Student: How does this four-helix minibinder sit on its target, a DUF721 domain-containing protein from a Verrucomicrobiota bacterium?

Starting design: SSPAARRMREVLREAMFNRDADVVFRIFVRDLGSPELGEKSKRIYEEAAAANPGDPDAMIKEFKRRFVALIRSHLQ

Target: MAYENGVDWRPLAPEARGRFRTFPDAVRAAFKELYREQNPFFAQIVDRWGELFPQLRARPLRFEDGVLYLAVRNAPTAFGVRPKLAGVRRVLSALPGAPADIKVKLEICAC

Predicted starting complex, target first:
Amino acid sequence: MAYENGVDWRPLAPEARGRFRTFPDAVRAAFKELYREQNPFFAQIVDRWGELFPQLRARPLRFEDGVLYLAVRNAPTAFGVRPKLAGVRRVLSALPGAPADIKVKLEICAC
Amino acid sequence: SSPAARRMREVLREAMFNRDADVVFRIFVRDLGSPELGEKSKRIYEEAAAANPGDPDAMIKEFKRRFVALIRSHLQ
Repeated sequence: MAYENGVDWRPLAPEARGRFRTFPDAVRAAFKELYREQNPFFAQIVDRWGELFPQLRARPLRFEDGVLYLAVRNAPTAFGVRPKLAGVRRVLSALPGAPADIKVKLEICAC
Repeated sequence: SSPAARRMREVLREAMFNRDADVVFRIFVRDLGSPELGEKSKRIYEEAAAANPGDPDAMIKEFKRRFVALIRSHLQ
């Protein structure tokens, strides 16, 4: 519902065609921007994922301590993706702002 | 870093990947917020909307600036 902790989060401004945002939308947008400022290399990866790896059955999950974690749906998918990781690492290492010694790991996640 | 900073990083990651703003907002309220923080955030939203009628990009820019400042002060 639109209420959380007794706060009505629905838009209070008159609706405009295509152009106001709900309060939760604004909160999410603010946190997303803050995340991007703190994690610019990973934000680039997420933004360009479909361009860089259009056929890869994996999604970027997080980038921590030089390691990109990729979510794959299940073990058969992980098996199919694993041989491609050297190529993924190579493409990522060529991107602007790439840190040294990028590693790529798979995590099985039904998300 | 502090437990609050850790929770903040988790909320930030969720905001990046979860397209359902209601879910992200509930996690924000559950993990970082309070009724007071919710009310202050809502006031910032209302003021930004009132200051930028018909200009959602300007409204969001003002909201983001003030909301981030509020969140940082709350976590200190």

Tutor: It cradles a target helix that presents V27, A30, F31 and L34. Binder L12, A15, F28 and F67 gather around target F31, while binder F25, Y45 and F63 meet target F23. At the end of the binder's first helix, M16 and F17 reach toward target V46, and the backbone of binder A15 and N18 hydrogen-bonds to target R28. All structures and binding effects here are predictions rather than measurements, and could be mistaken.

Student: What does the replacement N18Q do to the binder?

Tutor: The variant is expected to be a stronger binder and becomes the current lead. This loop position keeps its backbone hydrogen bond to target R28, but the pose shifts. Binder R13 gains a hydrogen bond to the backbone of target L61, while binder A15 loses its own to R28. The benefit may come from that resettling more than from the longer side chain.

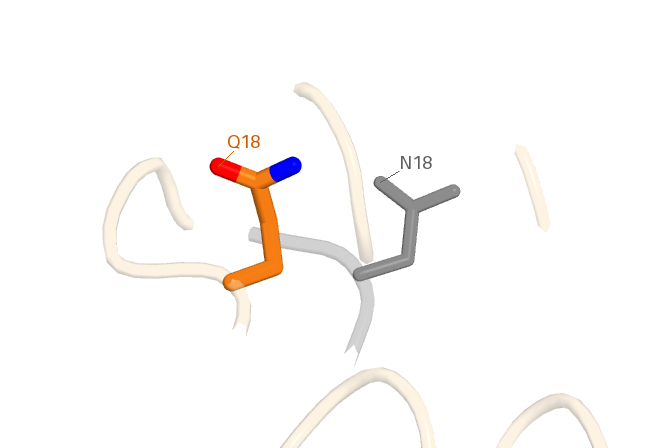
Binder N18Q, with the old side chain gray and the new one orange; target residues, blue in other close-ups, are too distant to be drawn. These views use one predicted model apiece and draw its polar contacts as dashes; a bond that most other predictions lack is treated as absent in the text.

Student: What about M8F with R19N?

Tutor: That is expected to give a weaker binder. In the first helix, M8 has no steady partner in the current lead, whereas F8 rests against target L34. Loop position 19 only grazes target R28 either way. Binder R13 loses its bond to target L61, so changes elsewhere may outweigh the new hydrophobic contact.

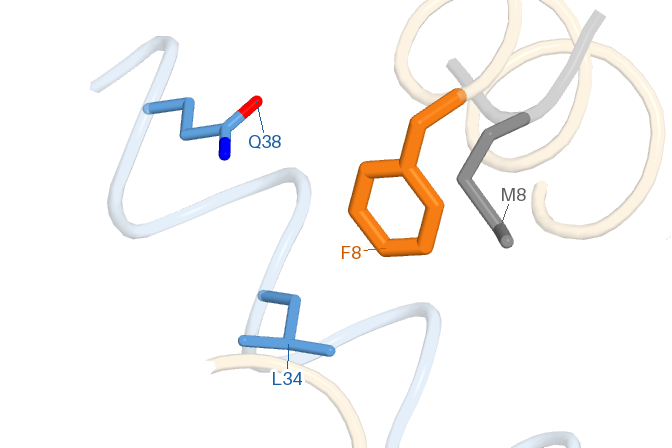
Binder M8F beside target L34 and Q38.

Student: And M16D, R26W and F28M together?

Tutor: A much weaker binder is expected, with no reliable placement on the target. In the current lead, binder M16 lies against target K32, Y35, R36 and V46, binder R26 against target M1, and binder F28 against target W9 and F31. Burying a charge or losing an aromatic ring could be costly, but the effects cannot be separated.

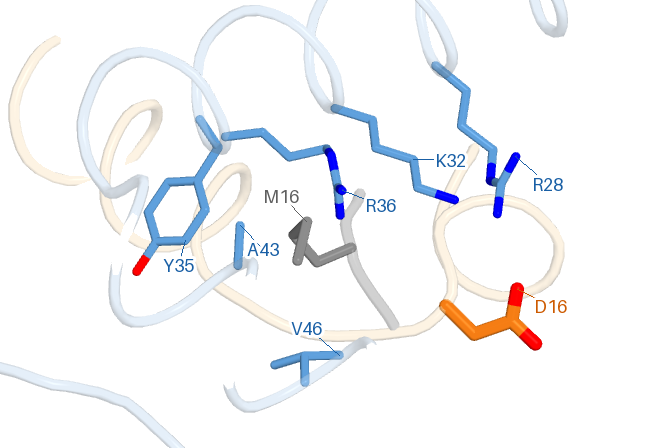
Binder M16D, laid onto the earlier pose, among target K32, Y35, R36 and V46.

Student: What happens with M8F alone?

Tutor: It is expected to be a weaker binder than the current lead. The ring reaches target F31 and L34, which methionine does not hold steadily, but the pose moves and binder G33 loses its backbone hydrogen bond to target N5. Fitting the ring in may disturb this particular arrangement.

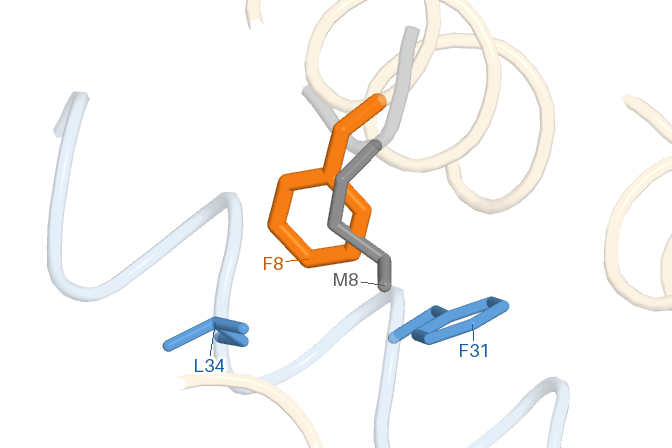
Binder M8F with target F31 and L34.

Student: How does F28L fare?

Tutor: This variant is expected to be a much weaker binder. F28, in the binder's second helix, touches target W9 and F31; with leucine, no trustworthy pose emerges. Leucine is also hydrophobic, so the size and flat face of the ring probably matter beside these aromatic neighbors.

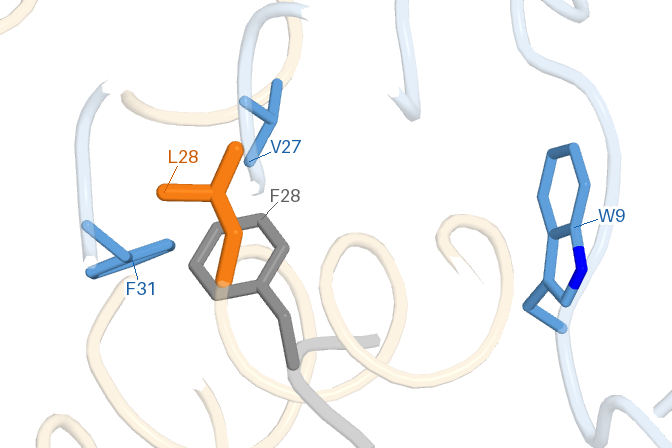
Binder F28L near target W9, V27 and F31.

Student: Suppose M8F, M16F and R19N are combined.

Tutor: Expected binding is about unchanged, and the current lead stays. Binder F8 meets target F31 and L34, and binder N19 hydrogen-bonds to target R28, which arginine only brushes. Position 16 trades target K32 for A43 while keeping Y35, R36 and V46. Since M8F with R19N is unfavorable on this same lead, M16F appears to make up the difference.

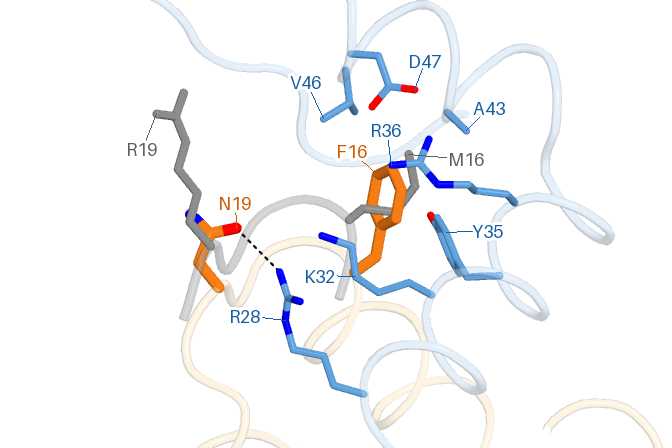
Binder M16F and R19N with target R28, Y35, R36, A43 and V46.

Student: What comes of F17Y with G33L?

Tutor: The pair is expected to make a weaker binder. Position 17 leaves target F42 and V46 for L61. In a binder loop, L33 keeps the backbone bond to target N5 and adds packing against target N5 and W9. Tyrosine's hydroxyl may suit the nonpolar patch poorly, though losing a flexible glycine could also matter.

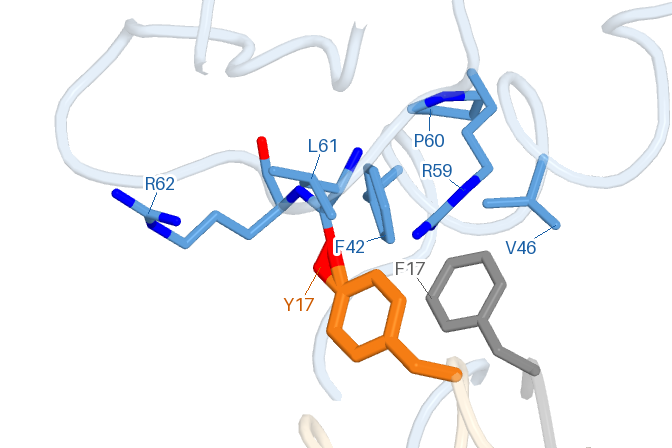
Binder F17Y near target F42, V46 and L61.

Student: And E39I with R72Y?

Tutor: Expect a much weaker binder, whose position on the target is uncertain. E39, in the binder's third helix, hardly reaches target V7, but R72, in its fourth, lies on target L34 and forms a salt bridge with target E37. Tyrosine cannot supply that charge, a plausible cause, although neither replacement is seen alone.

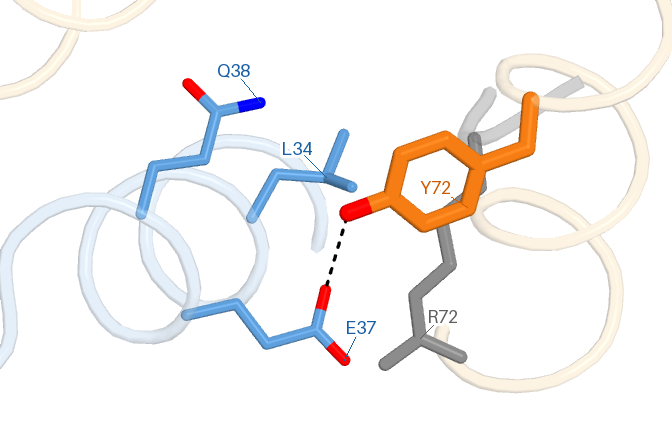
Binder R72Y with target L34, E37 and Q38.

Student: What do M16F, Q18N and P53L do together?

Tutor: The result is expected to be a much stronger binder and becomes the current lead, differing from the start by M16F and P53L. Binder F16 again exchanges target K32 for A43 and keeps Y35, R36 and V46, a surface that plausibly suits a broad ring. The restored N18 keeps the backbone bond to target R28, and loop position 53 has no steady partner before or after. These contacts do not fully explain so large a gain, and no single replacement can take the credit.

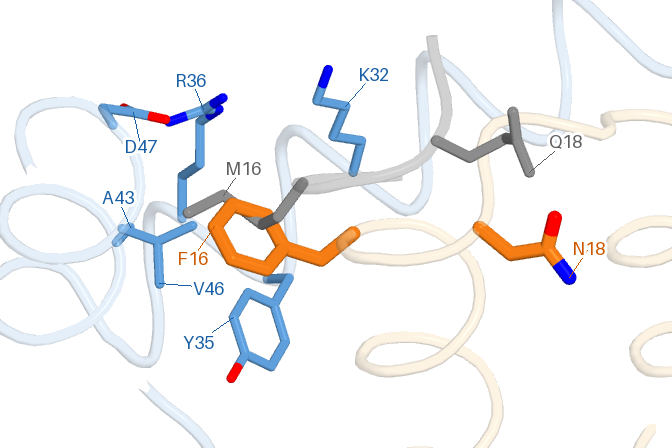
Binder M16F and Q18N, with target K32, Y35, R36, A43 and V46.

Student: How about R19N by itself?

Tutor: It is expected to be a weaker binder. Asparagine hydrogen-bonds to target R28, where arginine makes only glancing contact. Replacing a like charge with a bonding partner looks attractive, so the contacts do not explain this loss.

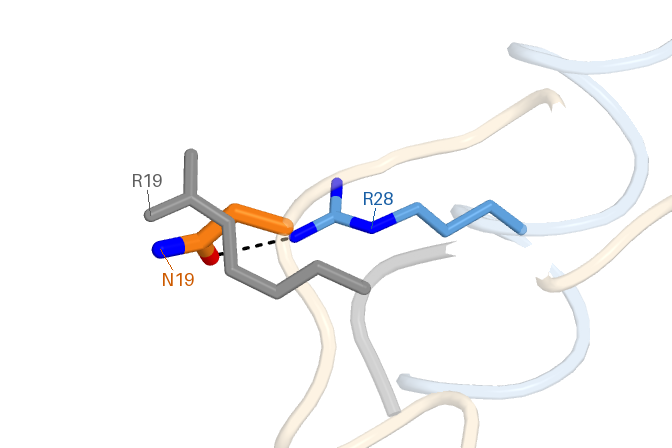
Binder R19N beside target R28.

Student: What follows from K42D?

Tutor: A much weaker binder is expected. In the binder's third helix, K42 hydrogen-bonds to the backbone of target D8 and lies against target F23. Aspartate instead forms a salt bridge with target R10, and the pose shifts. The new charge pair apparently cannot replace lysine's reach and nonpolar stem.

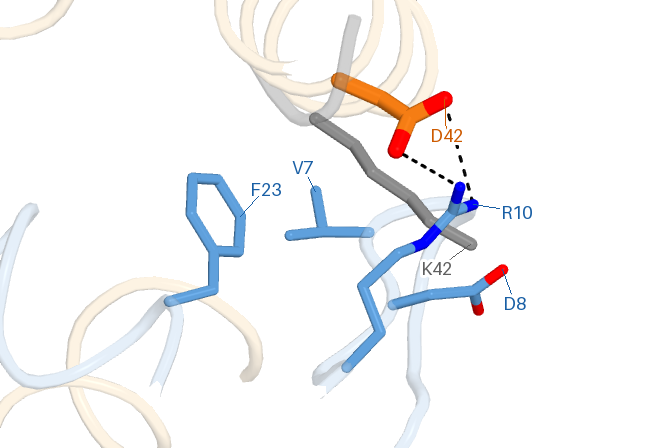
Binder K42D with target V7, D8, R10 and F23.

Student: And M59L?

Tutor: This too is expected to be a much weaker binder. M59, in the binder's fourth helix, only brushes target R21, and leucine has no steady partner. Binder R26 also loses touch with target M1. Such small changes leave the size of the drop unexplained.

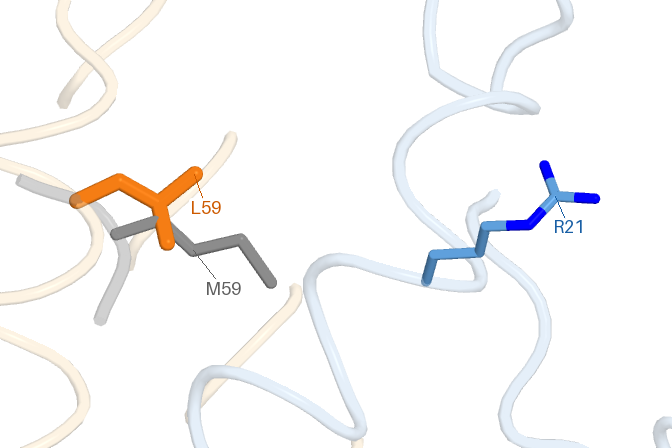
Binder M59L near target R21.

Student: What does A15E do?

Tutor: It is expected to yield a much weaker binder, with no dependable pose. In the current lead, binder A15 sits against target F31 while its backbone bonds to target R28. There is probably too little room for a long, charged side chain, even with positive target residues nearby.

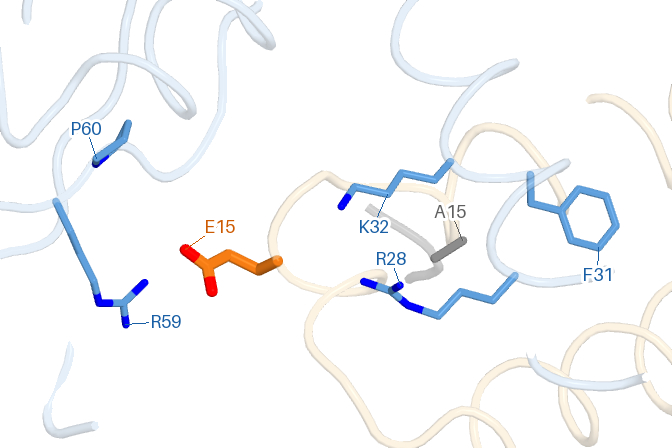
Binder A15E, laid onto the earlier pose, near target R28, F31 and K32.

Student: What about M8F with R19N on the current lead?

Tutor: Here the variant is expected to be a stronger binder, and both replacements carry forward. Binder M8 only skims target F31, whereas F8 settles on target L34, and binder N19 turns a marginal contact with target R28 into a hydrogen bond. Since R19N alone is unfavorable, F8 appears to help in its company. The same pair sets back the earlier lead, so its value depends on the surrounding sequence.

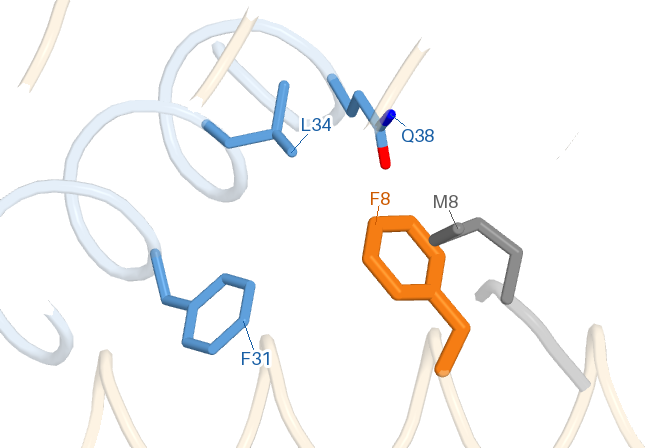
Binder M8F with target F31, L34 and Q38.

Student: How do F17Y, R26A and E46A fare?

Tutor: Together they are expected to make a much weaker binder. Binder Y17 keeps target F42 but exchanges V46 for L61 and R62, and binder R13 loses its bond to target L61. The alanines at 26 and 46 touch target M1 and L12, respectively, where their predecessors have no steady partners. Both variants containing Y17 lose its contact with target V46, which is suggestive, though neither isolates it.

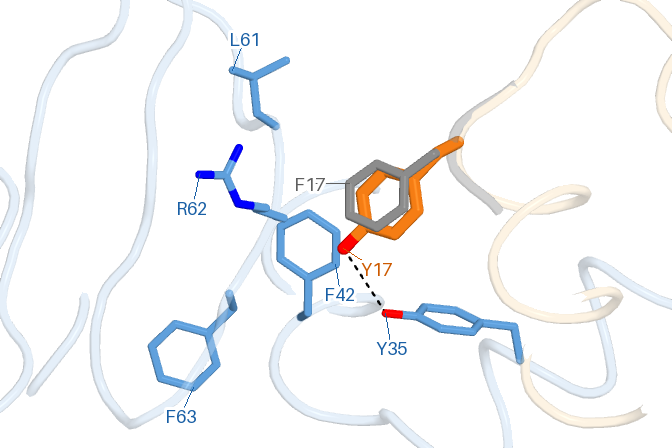
Binder F17Y, with the old binder laid onto the new pose, near target F42, L61 and R62.

Student: And L12F with V29F?

Tutor: That variant is expected to be a much weaker binder. In the first helix, F12 keeps target F31, L34 and Y35 and adds Q38. In the second, F29 reaches target F23, where valine has no steady contact. However, binder F8 loses target L34, binder F28 loses target V27, and binder L53 loses target F20. The added bulk may crowd out existing packing.

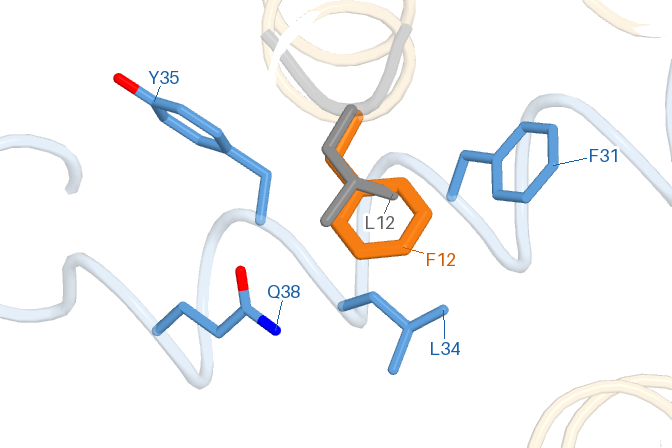
Binder L12F, with the old binder laid onto the new pose, beside target F31, L34, Y35 and Q38.

Student: What happens with F67Y and V68A?

Tutor: A much weaker binder is expected, and it cannot be placed with confidence. In the current lead's fourth helix, F67 covers target V27, A30 and F31, and its neighbor V68 touches target L34. Burying a hydroxyl, shrinking the valine, or both could spoil that hydrophobic fit.

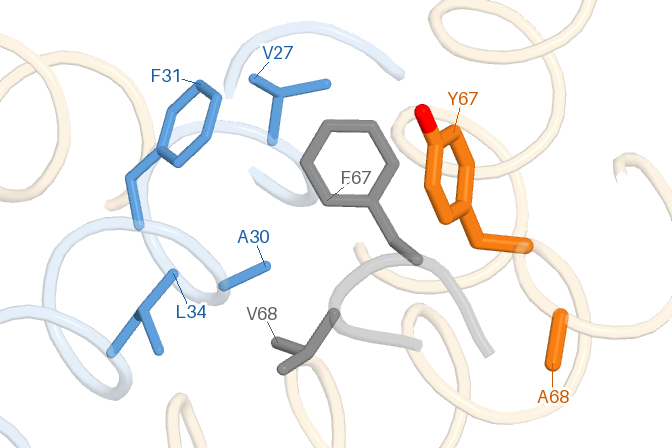
Binder F67Y and V68A, laid onto the earlier pose, with target V27, A30, F31 and L34.

Student: Which design comes out best overall?

Tutor: The one carrying M8F, M16F, R19N and P53L. It is expected to be a much stronger binder than the starting design, and its interface is predicted with confidence.

Final design: SSPAARRFREVLREAFFNNDADVVFRIFVRDLGSPELGEKSKRIYEEAAAANLGDPDAMIKEFKRRFVALIRSHLQ

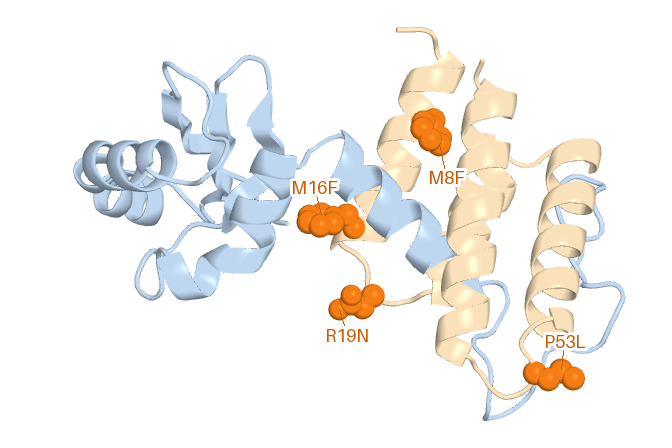
The final complex, with the target pale blue, the binder pale orange and the side chains from M8F, M16F, R19N and P53L as orange spheres.

Student: So what does this target want from a binder?

Tutor: The predictions favor a snug hydrophobic cradle for target V27, A30, F31 and L34, with phenylalanines at binder 28 and 67, aliphatic residues at 12 and 68, and a small alanine at 15. They favor phenylalanines at binder 16 and 17 for the surface around target Y35, F42 and V46. Target F23 is enclosed by binder F25, Y45, F63 and the long K42, while target R28 takes hydrogen bonds from the end of the binder's first helix and the following loop. Binder F8 and N19 help only as a pair, and only on the design with F16, N18 and L53.

The predictions disfavor acidic residues at binder 15 and 42 and leucine at 28 or 59. With less certainty, because the replacements come in groups, they also argue against aspartate at 16, tyrosine at 17, 67 or 72, and extra bulk at 12 and 29. They do not reliably reward a new contact, especially one that displaces existing packing.